Mutational analysis of a minibinder against a glutathione-specific gamma-glutamylcyclotransferase

The target was the glutathione-specific gamma-glutamylcyclotransferase of a Paracoccaceae bacterium. The site addressed by the 67-residue minibinder consisted mostly of loops, with small contributions from a strand and a helix.

Target sequence: MSLWIFGYGSLLWKPGFPYIEFKTARLSGYRRSFCMSSIHHRGSPQSPGLVLALDKCNGSECLGLAFQISSENQEKTLAYLRKRELISSAYLEVSLDISDFKDINHTAVTYIVDQTHEQYCADLTLSRQAAIISTAVGEMGSNAEYLFNTVAQMKSLDIPDAELELLADEVRRILDANSSPKRYK

Starting binder sequence: MTRLELLRKLAGDLKKLVEEDPNPDQAYVEESMMMIVELADPNDPESQRLLEMGFEALDAFKERLKQ

This is the structural model for those sequences.
């Protein structure tokens, strides 16, 4: 049995494991969302930021990449992903059904947010997300820069996300209105 | 500070924290390691050494939690 990995975020451009092939895939019932609080990475304790996660959301669909892993690399790949993706207890390893554009189904391993974790920010409106992201700055730079880079990377891979593009537009509008000249990298 | 300088600082600070503090803050340890993963350049041997240093510290921390 082949192992499939579903990537929705940094795995799209930085998988870090060998694979046989990859293809665009759909995951029903989940969305890519800036829904996790960050107080060191992309924010501070006084002005928390938001970072990306895969969030269960009935009626939604997430477009990403499915990576097929050879049998000899399966254990090593899972060990690597568990170290990388489960650093925080806010994330869970799950196996979920995905489909490609030829309607071929696979069971794929992926990593979703634990909605009971204290870092999970339920029911944020686009306006509230944009307000948070436009002001938060962390050790890795501005939260806005993180969002803009994420959207740019997804577009370059031909995996657009309309919700994130709307969020980026709103953050850009806020920053332009405030004449904020600097961004942290 | 350059990306590599920040990576060195974060990896070194994490290693020192885990070695010297009997009860390091778990949220800080986790976010620090997540930042190290983001900063590491897969094509730079120094980045990969620092990434390994970070994971070794994280593993030591998690092993201590099992006691």
């Amino acid at each position: 049995m082949s192992l499939w990995i579903f990537g929705y975020g940094s795995l799209l451009w930085k998988p870090g494991f060998p694979y046989i092939e990859f293809k665009t895939a759909r995951l029903s019932g989940y969305r890519r969302s800036f829904c996790m609080s960050s107080i060191h990475h992309r924010g501070s304790p006084q002005s928390p930021g938001l970072v990306l996660a895969l969030d269960k959301c009935n009626g939604s669909e997430c477009l990403g990449l499915a990576f097929q892993i050879s049998s000899e690399n399966q254990e090593k790949t899972l060990a690597y992903l568990r170290k990388r993706e489960l650093i925080s207890s806010a994330y869970l390893e799950v196996s979920l059904d995905i489909s490609d554009f030829k309607d071929i189904n696979h069971t794929a391993v992926t990593y979703i947010v634990d909605q009971t974790h204290e870092q999970y920010c339920a029911d944020l409106t686009l306006s509230r997300q944009a307000a948070i992201i436009s002001t938060a700055v962390g050790e890795m730079g501005s939260n806005a820069e993180y969002l803009f880079n994420t959207v740019a990377q997804m577009k370059s891979l031909d995996i657009p996300d309309a919700e994130l593009e709307l969020l980026a537009d709103e953050v850009r509008r806020i920053l332009d209105a405030n004449s904020s000249p600097k961004r942290y990298k | 500070m350059t990306r590599l300088e920040l990576l060195r600082k974060l990896a070194g600070d994490l290693k020192k924290l885990v070695e010297e503090d009997p009860n390091p803050d778990q949220a800080y340890v986790e976010e620090s390691m997540m930042m190290i993963v983001e900063l590491a350049d897969p094509n730079d041997p120094e980045s990969q050494r620092l990434l390994e240093m970070g994971f070794e510290a994280l593993d030591a921390f998690k092993e201590r939690l099992k006691q």

The site included target residues Ser37 to Arg42, Leu86 to Ser89, Glu139 and Met140, along with Lys14, Lys83 and Gln119. In the starting model, the binder met the target through helix 2, the following loop and helix 3. All structures were predicted, and the binding outcomes were computed from their interfaces rather than measured. Each variant was made by mutating the best design so far and was compared with it.

Variant 1. The predicted effect on binding of changing glutamate 30 to leucine, judged against the starting design, was a large reduction. Binder Glu30, in helix 2, had rested against target Ile87 and Ser88, whereas the variant could not be placed reliably on the target. Leucine might seem a natural partner for an isoleucine, but the result suggested that this loop favored the polar end or the shape of glutamate.

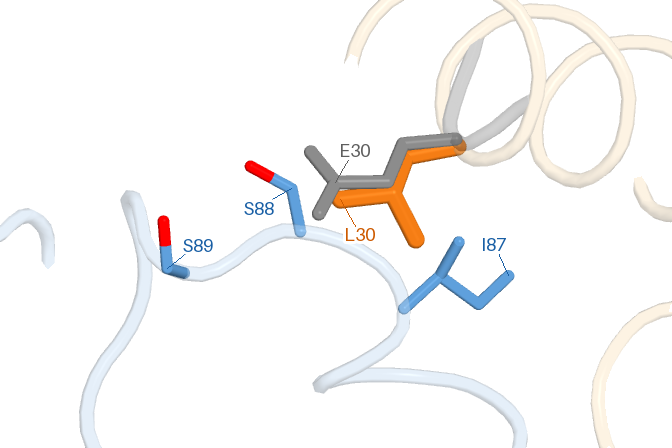
Glutamate 30 to leucine is overlaid on the earlier pose beside target Ile87, Ser88 and Ser89, with the old side chain gray, the new one orange and target residues blue. Each close-up shows one of several predicted models, with close polar atoms joined by dashes; the description keeps to bonds found in a majority of the models.

Variant 2. Predicted affinity for the glutamate 30 to alanine variant fell sharply. Again, no dependable binding arrangement emerged. Alanine suits a helix and is too small to crowd target Ile87 and Ser88, so the loss probably reflected the removal of useful glutamate interactions.

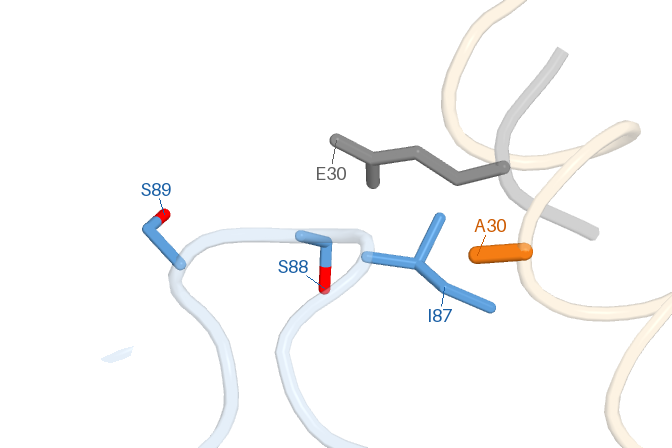
Glutamate 30 to alanine is shown with target Ile87, Ser88 and Ser89.

Variant 3. On this prediction, changing tyrosine 28 to leucine and glutamate 31 to lysine would make binding much weaker. In binder helix 2, Tyr28 had lain against target His40, while Glu31 had hydrogen-bonded to target Ser38 and the backbone of Ile39, His40 and His41. The variant's position on the target was uncertain. A carboxylate can accept hydrogen bonds from backbone amides and lysine cannot, which offered a likely explanation, although the two mutations were not separated here.

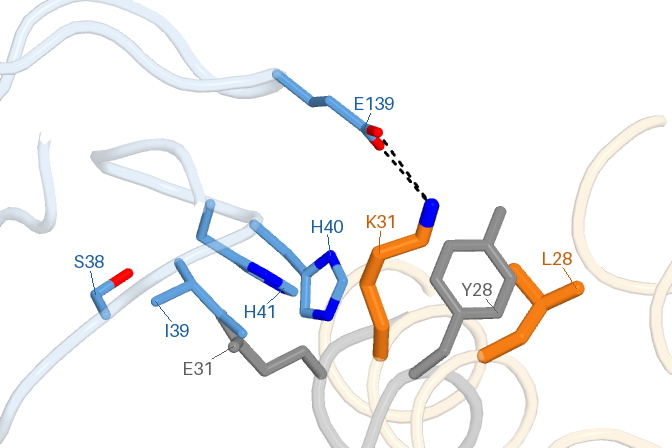
Glutamate 31 to lysine and tyrosine 28 to leucine are shown with target Ser38 to His41 and Glu139.

Variant 4. The computed effect of changing glutamate 31 to aspartate and glutamate 38 to methionine was a reduction in binding. Binder Asp31 kept hydrogen bonds to target Ser38 and the backbone of His40 and His41, but lost the one to Ile39. Further along helix 2, Met38 touched target His41 and Met140 without the hydrogen bond to His41 or the salt bridge to Arg42 that Glu38 had made. Binder Glu30 gained a hydrogen bond to target Ser89. The shorter reach at position 31, the lost charge at position 38, or both could have accounted for the decline.

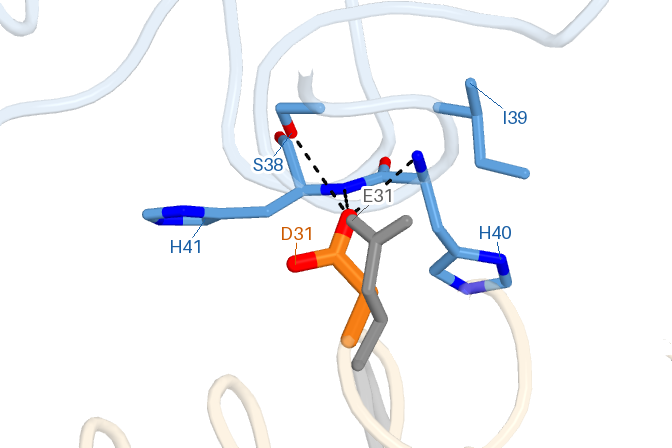
Glutamate 31 to aspartate is shown with target Ser38, Ile39, His40 and His41.

Variant 5. With leucine 6 changed to lysine and leucine 10 to methionine, predicted affinity rose. In binder helix 1, Leu6 had grazed target Glu139 and Met140. Lys6 made no persistent contact, and the light touch passed to Met10. Binder Glu31 and Pro42 gained packing against target His41 and Lys14, respectively, while binder Met35 lost its packing against target His40. A positive charge near Glu139 or a more flexible side chain at position 10 may have helped, but neither mutation could be credited alone. Both were carried forward.

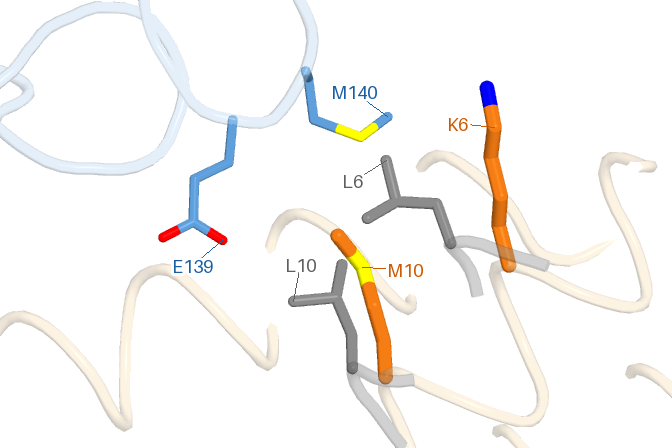
Leucine 6 to lysine and leucine 10 to methionine are shown with target Glu139 and Met140.

Variant 6. As modelled, changing glutamate 31 to lysine alone would make binding far weaker. Binder Glu31 had been hydrogen-bonded to target Ser38 and the backbone of Ile39 to His41, and without it no credible complex was obtained. The charge reversal was thus damaging even with binder Tyr28 intact, consistent with a target loop that needed a hydrogen-bond acceptor.

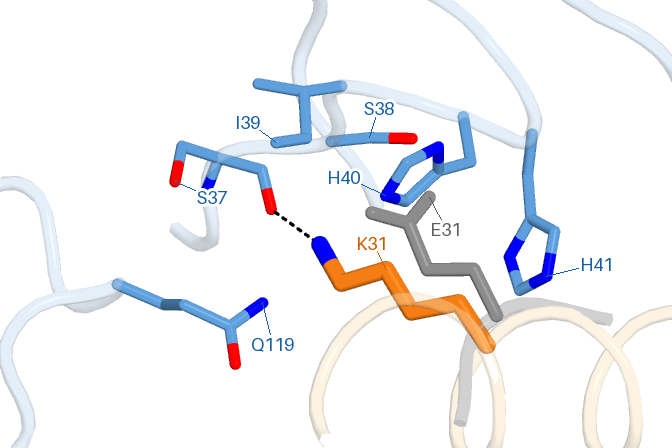
Glutamate 31 to lysine is shown with target Ser37 to His41 and Gln119.

Variant 7. Judged against the best design so far, the predicted effect of changing leucine 7 to valine and leucine 39 to alanine was roughly neutral. Binder position 7, in helix 1, had no lasting target contact with either side chain. In helix 2, Ala39 only brushed target Met140, against which Leu39 had packed. Among other shifts, binder Tyr28 gained a hydrogen bond to target His40, and binder Leu58 lost its packing against target Ile87. The bulk of Leu39 appeared either dispensable or compensated for, and neither mutation was kept.

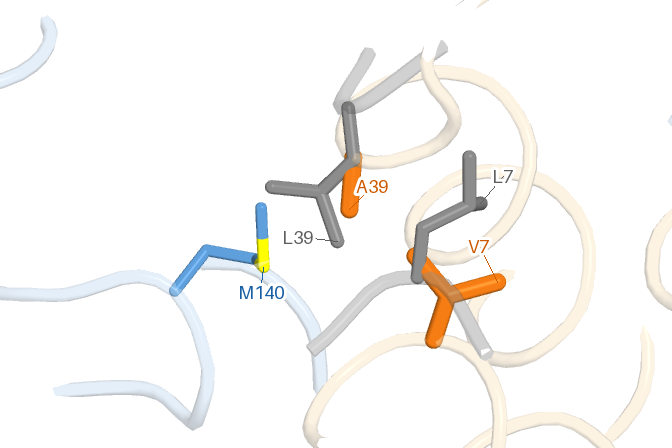
Leucine 39 to alanine and leucine 7 to valine are shown with target Met140.

Variant 8. Predicted affinity for the aspartate 25 to asparagine variant went up. This binder residue, in the loop before helix 2, exchanged a marginal contact with target His40 for one with Ile39. Binder Gln26 gained a hydrogen bond to target Ser89, and binder Met10 settled against target Glu139. Less favorably, binder Arg3 approached the similarly charged target Lys14, binder Val37 lost its backbone hydrogen bond to that lysine, and some packing on target His41 and Ser88 disappeared. Removing a negative charge may have let the start of helix 2 sit better, but the residue's own contacts did not explain the gain. This became the best design so far.

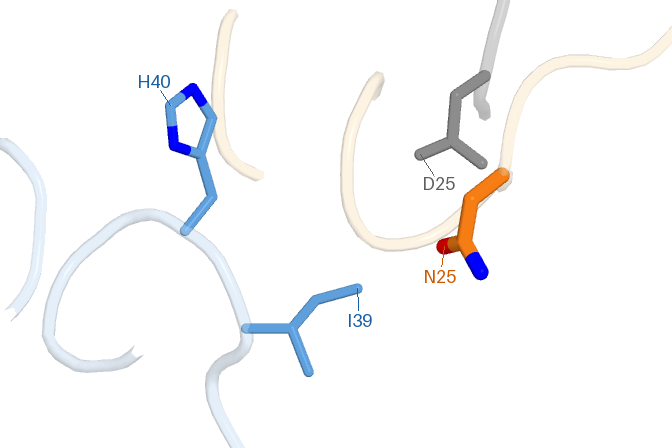
Aspartate 25 to asparagine is shown with target Ile39 and His40.

Variant 9. On this prediction, changing leucine 7 to valine alone would leave binding about the same. Neither side chain engaged the target consistently, although binder Met10 lost its packing against target Glu139. A smaller hydrophobic residue seemed to be tolerated here, but the mutation was not retained.

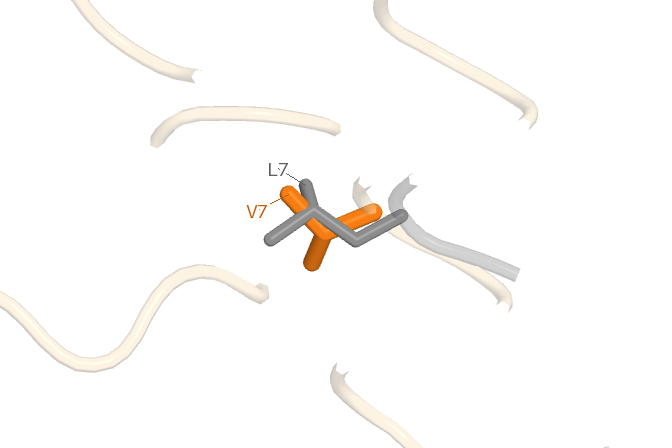
Leucine 7 to valine is shown, with no target residue near enough to be drawn.

Variant 10. The computed effect of changing glutamate 30 to alanine, now in the best design so far, was a large reduction in binding. In that design, binder Glu30 lay against target Ile87, Ser88 and Ser89 and hydrogen-bonded to both the side chain and backbone of Ser89. Alanine could not supply those bonds, and the variant had no reliable placement. The mutations adopted since variant 2 evidently had not relieved the dependence on Glu30.

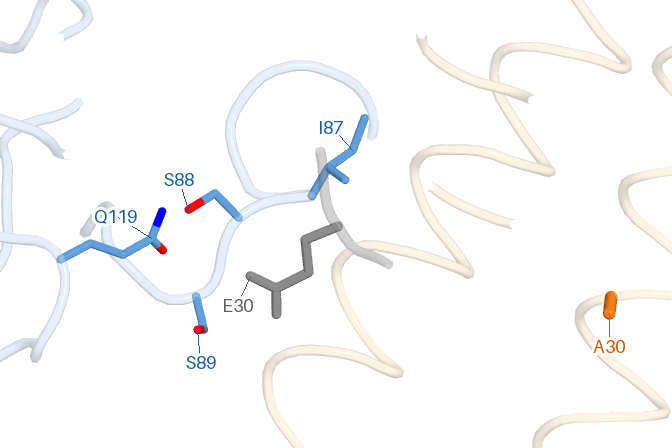
Glutamate 30 to alanine is overlaid on the earlier pose beside target Ile87 to Ser89 and Gln119.

Variant 11. Predicted affinity for the methionine 35 to glutamine variant went down. Binder Met35, in helix 2, had nestled among target His40, His41, Glu139 and Met140. Gln35 kept these neighbors and added hydrogen bonds to His40 and the backbone of His41. The new bonds may not have repaid the cost of stripping water from a polar amide, a cost that hydrophobic methionine largely avoids.

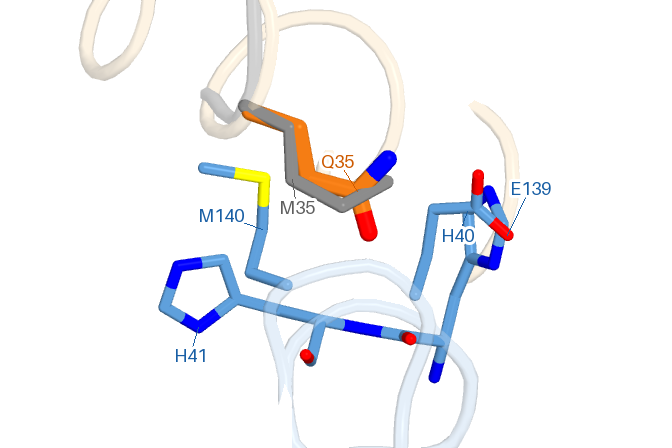
Methionine 35 to glutamine is shown with target His40, His41, Glu139 and Met140.

Variant 12. Modelled in the design carrying Asn25, changing leucine 7 to valine and leucine 39 to alanine would make little difference to binding. Binder Val7 again had no stable target contact, and Ala39 only skimmed target Met140. Binder Glu38 gained a salt bridge to target Arg42, while binder Met10 lost its packing against target Glu139. The result agreed with variant 7, and the pair was not adopted.

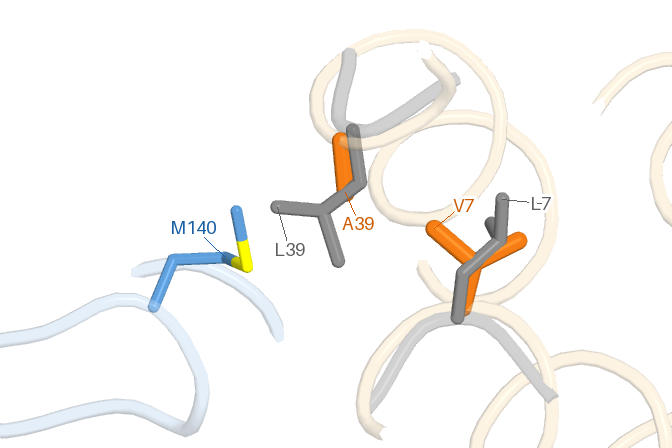
Leucine 39 to alanine and leucine 7 to valine appear with target Met140.

Variant 13. The predicted effect of changing asparagine 25 to proline and phenylalanine 55 to glutamine was about neutral. Binder Pro25 touched target Ile39 as lightly as Asn25 had. In helix 3, Gln55 gave up the contacts that Phe55 had made with target Lys83 and Ile87. The aromatic packing therefore seemed nonessential, although opposing effects of the two mutations could not be excluded. Neither was carried forward.

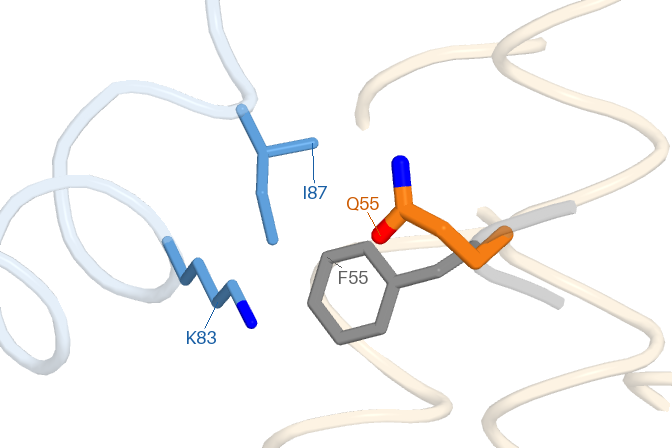
Phenylalanine 55 to glutamine is shown with target Lys83 and Ile87.

Variant 14. With glutamate 30 changed to tyrosine and lysine 62 to arginine, predicted affinity dropped steeply. Binder Glu30 had hydrogen-bonded to target Ser89, and Lys62, in helix 3, to the backbone of target Ile87. The variant's arrangement was too uncertain to assign new contacts. Replacing the carboxylate with a bulky ring was the likelier cause, given the earlier results at position 30, but Arg62 was not tested alone.

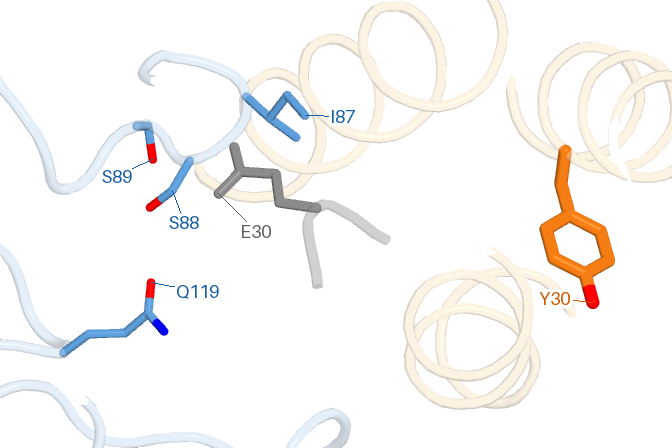
Glutamate 30 to tyrosine is overlaid on the earlier pose beside target Ile87 to Ser89 and Gln119.

Variant 15. On this prediction, changing glutamate 30 to lysine would make binding much weaker. Binder Lys30 formed a salt bridge with target Glu85, hydrogen-bonded to the backbone of Arg84 and lay against Glu85, Ile87 and Tyr91. However, binder positions 26 and 30 both lost their hydrogen bonds to target Ser89, and binder Met34 and Val37 lost their packing against target Ile87. The new contacts apparently could not replace the arrangement that glutamate had supported.

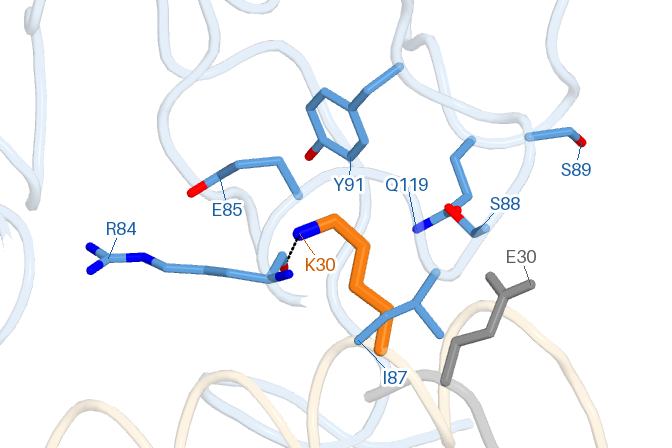
Glutamate 30 to lysine is shown with target residues including Arg84, Glu85, Ile87, Ser89 and Tyr91.

The best design overall was variant 8, which combined leucine 6 to lysine, leucine 10 to methionine and aspartate 25 to asparagine. Its predicted binding was far better than that of the starting design, and its interface was modelled with confidence. In the final model, binder Lys6 also hydrogen-bonded to the backbone of target Glu139.

Final binder sequence: MTRLEKLRKMAGDLKKLVEEDPNPNQAYVEESMMMIVELADPNDPESQRLLEMGFEALDAFKERLKQ

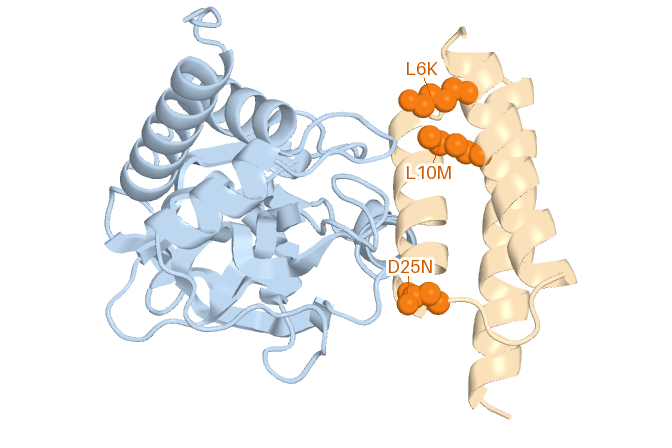
The final complex is shown with the target pale blue, the binder pale orange and the side chains that differ from the start as orange spheres.

The predictions favored a binder anchored by two glutamates on helix 2, with Glu30 against target Ile87 to Ser89 and Glu31 hydrogen-bonded to target Ser38 through His41. They preferred hydrophobic methionine to glutamine at binder position 35, and the Glu31 and Glu38 pair to aspartate and methionine. Gains came at the edge of the interface, from binder Lys6 and Met10 together and from a neutral residue at position 25. Binder positions 7, 39 and 55 tolerated the substitutions tried. The changes to avoid, on these predictions, were replacing Glu30, reversing the charge of Glu31 and placing a polar amide at position 35, even where the new side chain offered a salt bridge or additional hydrogen bonds.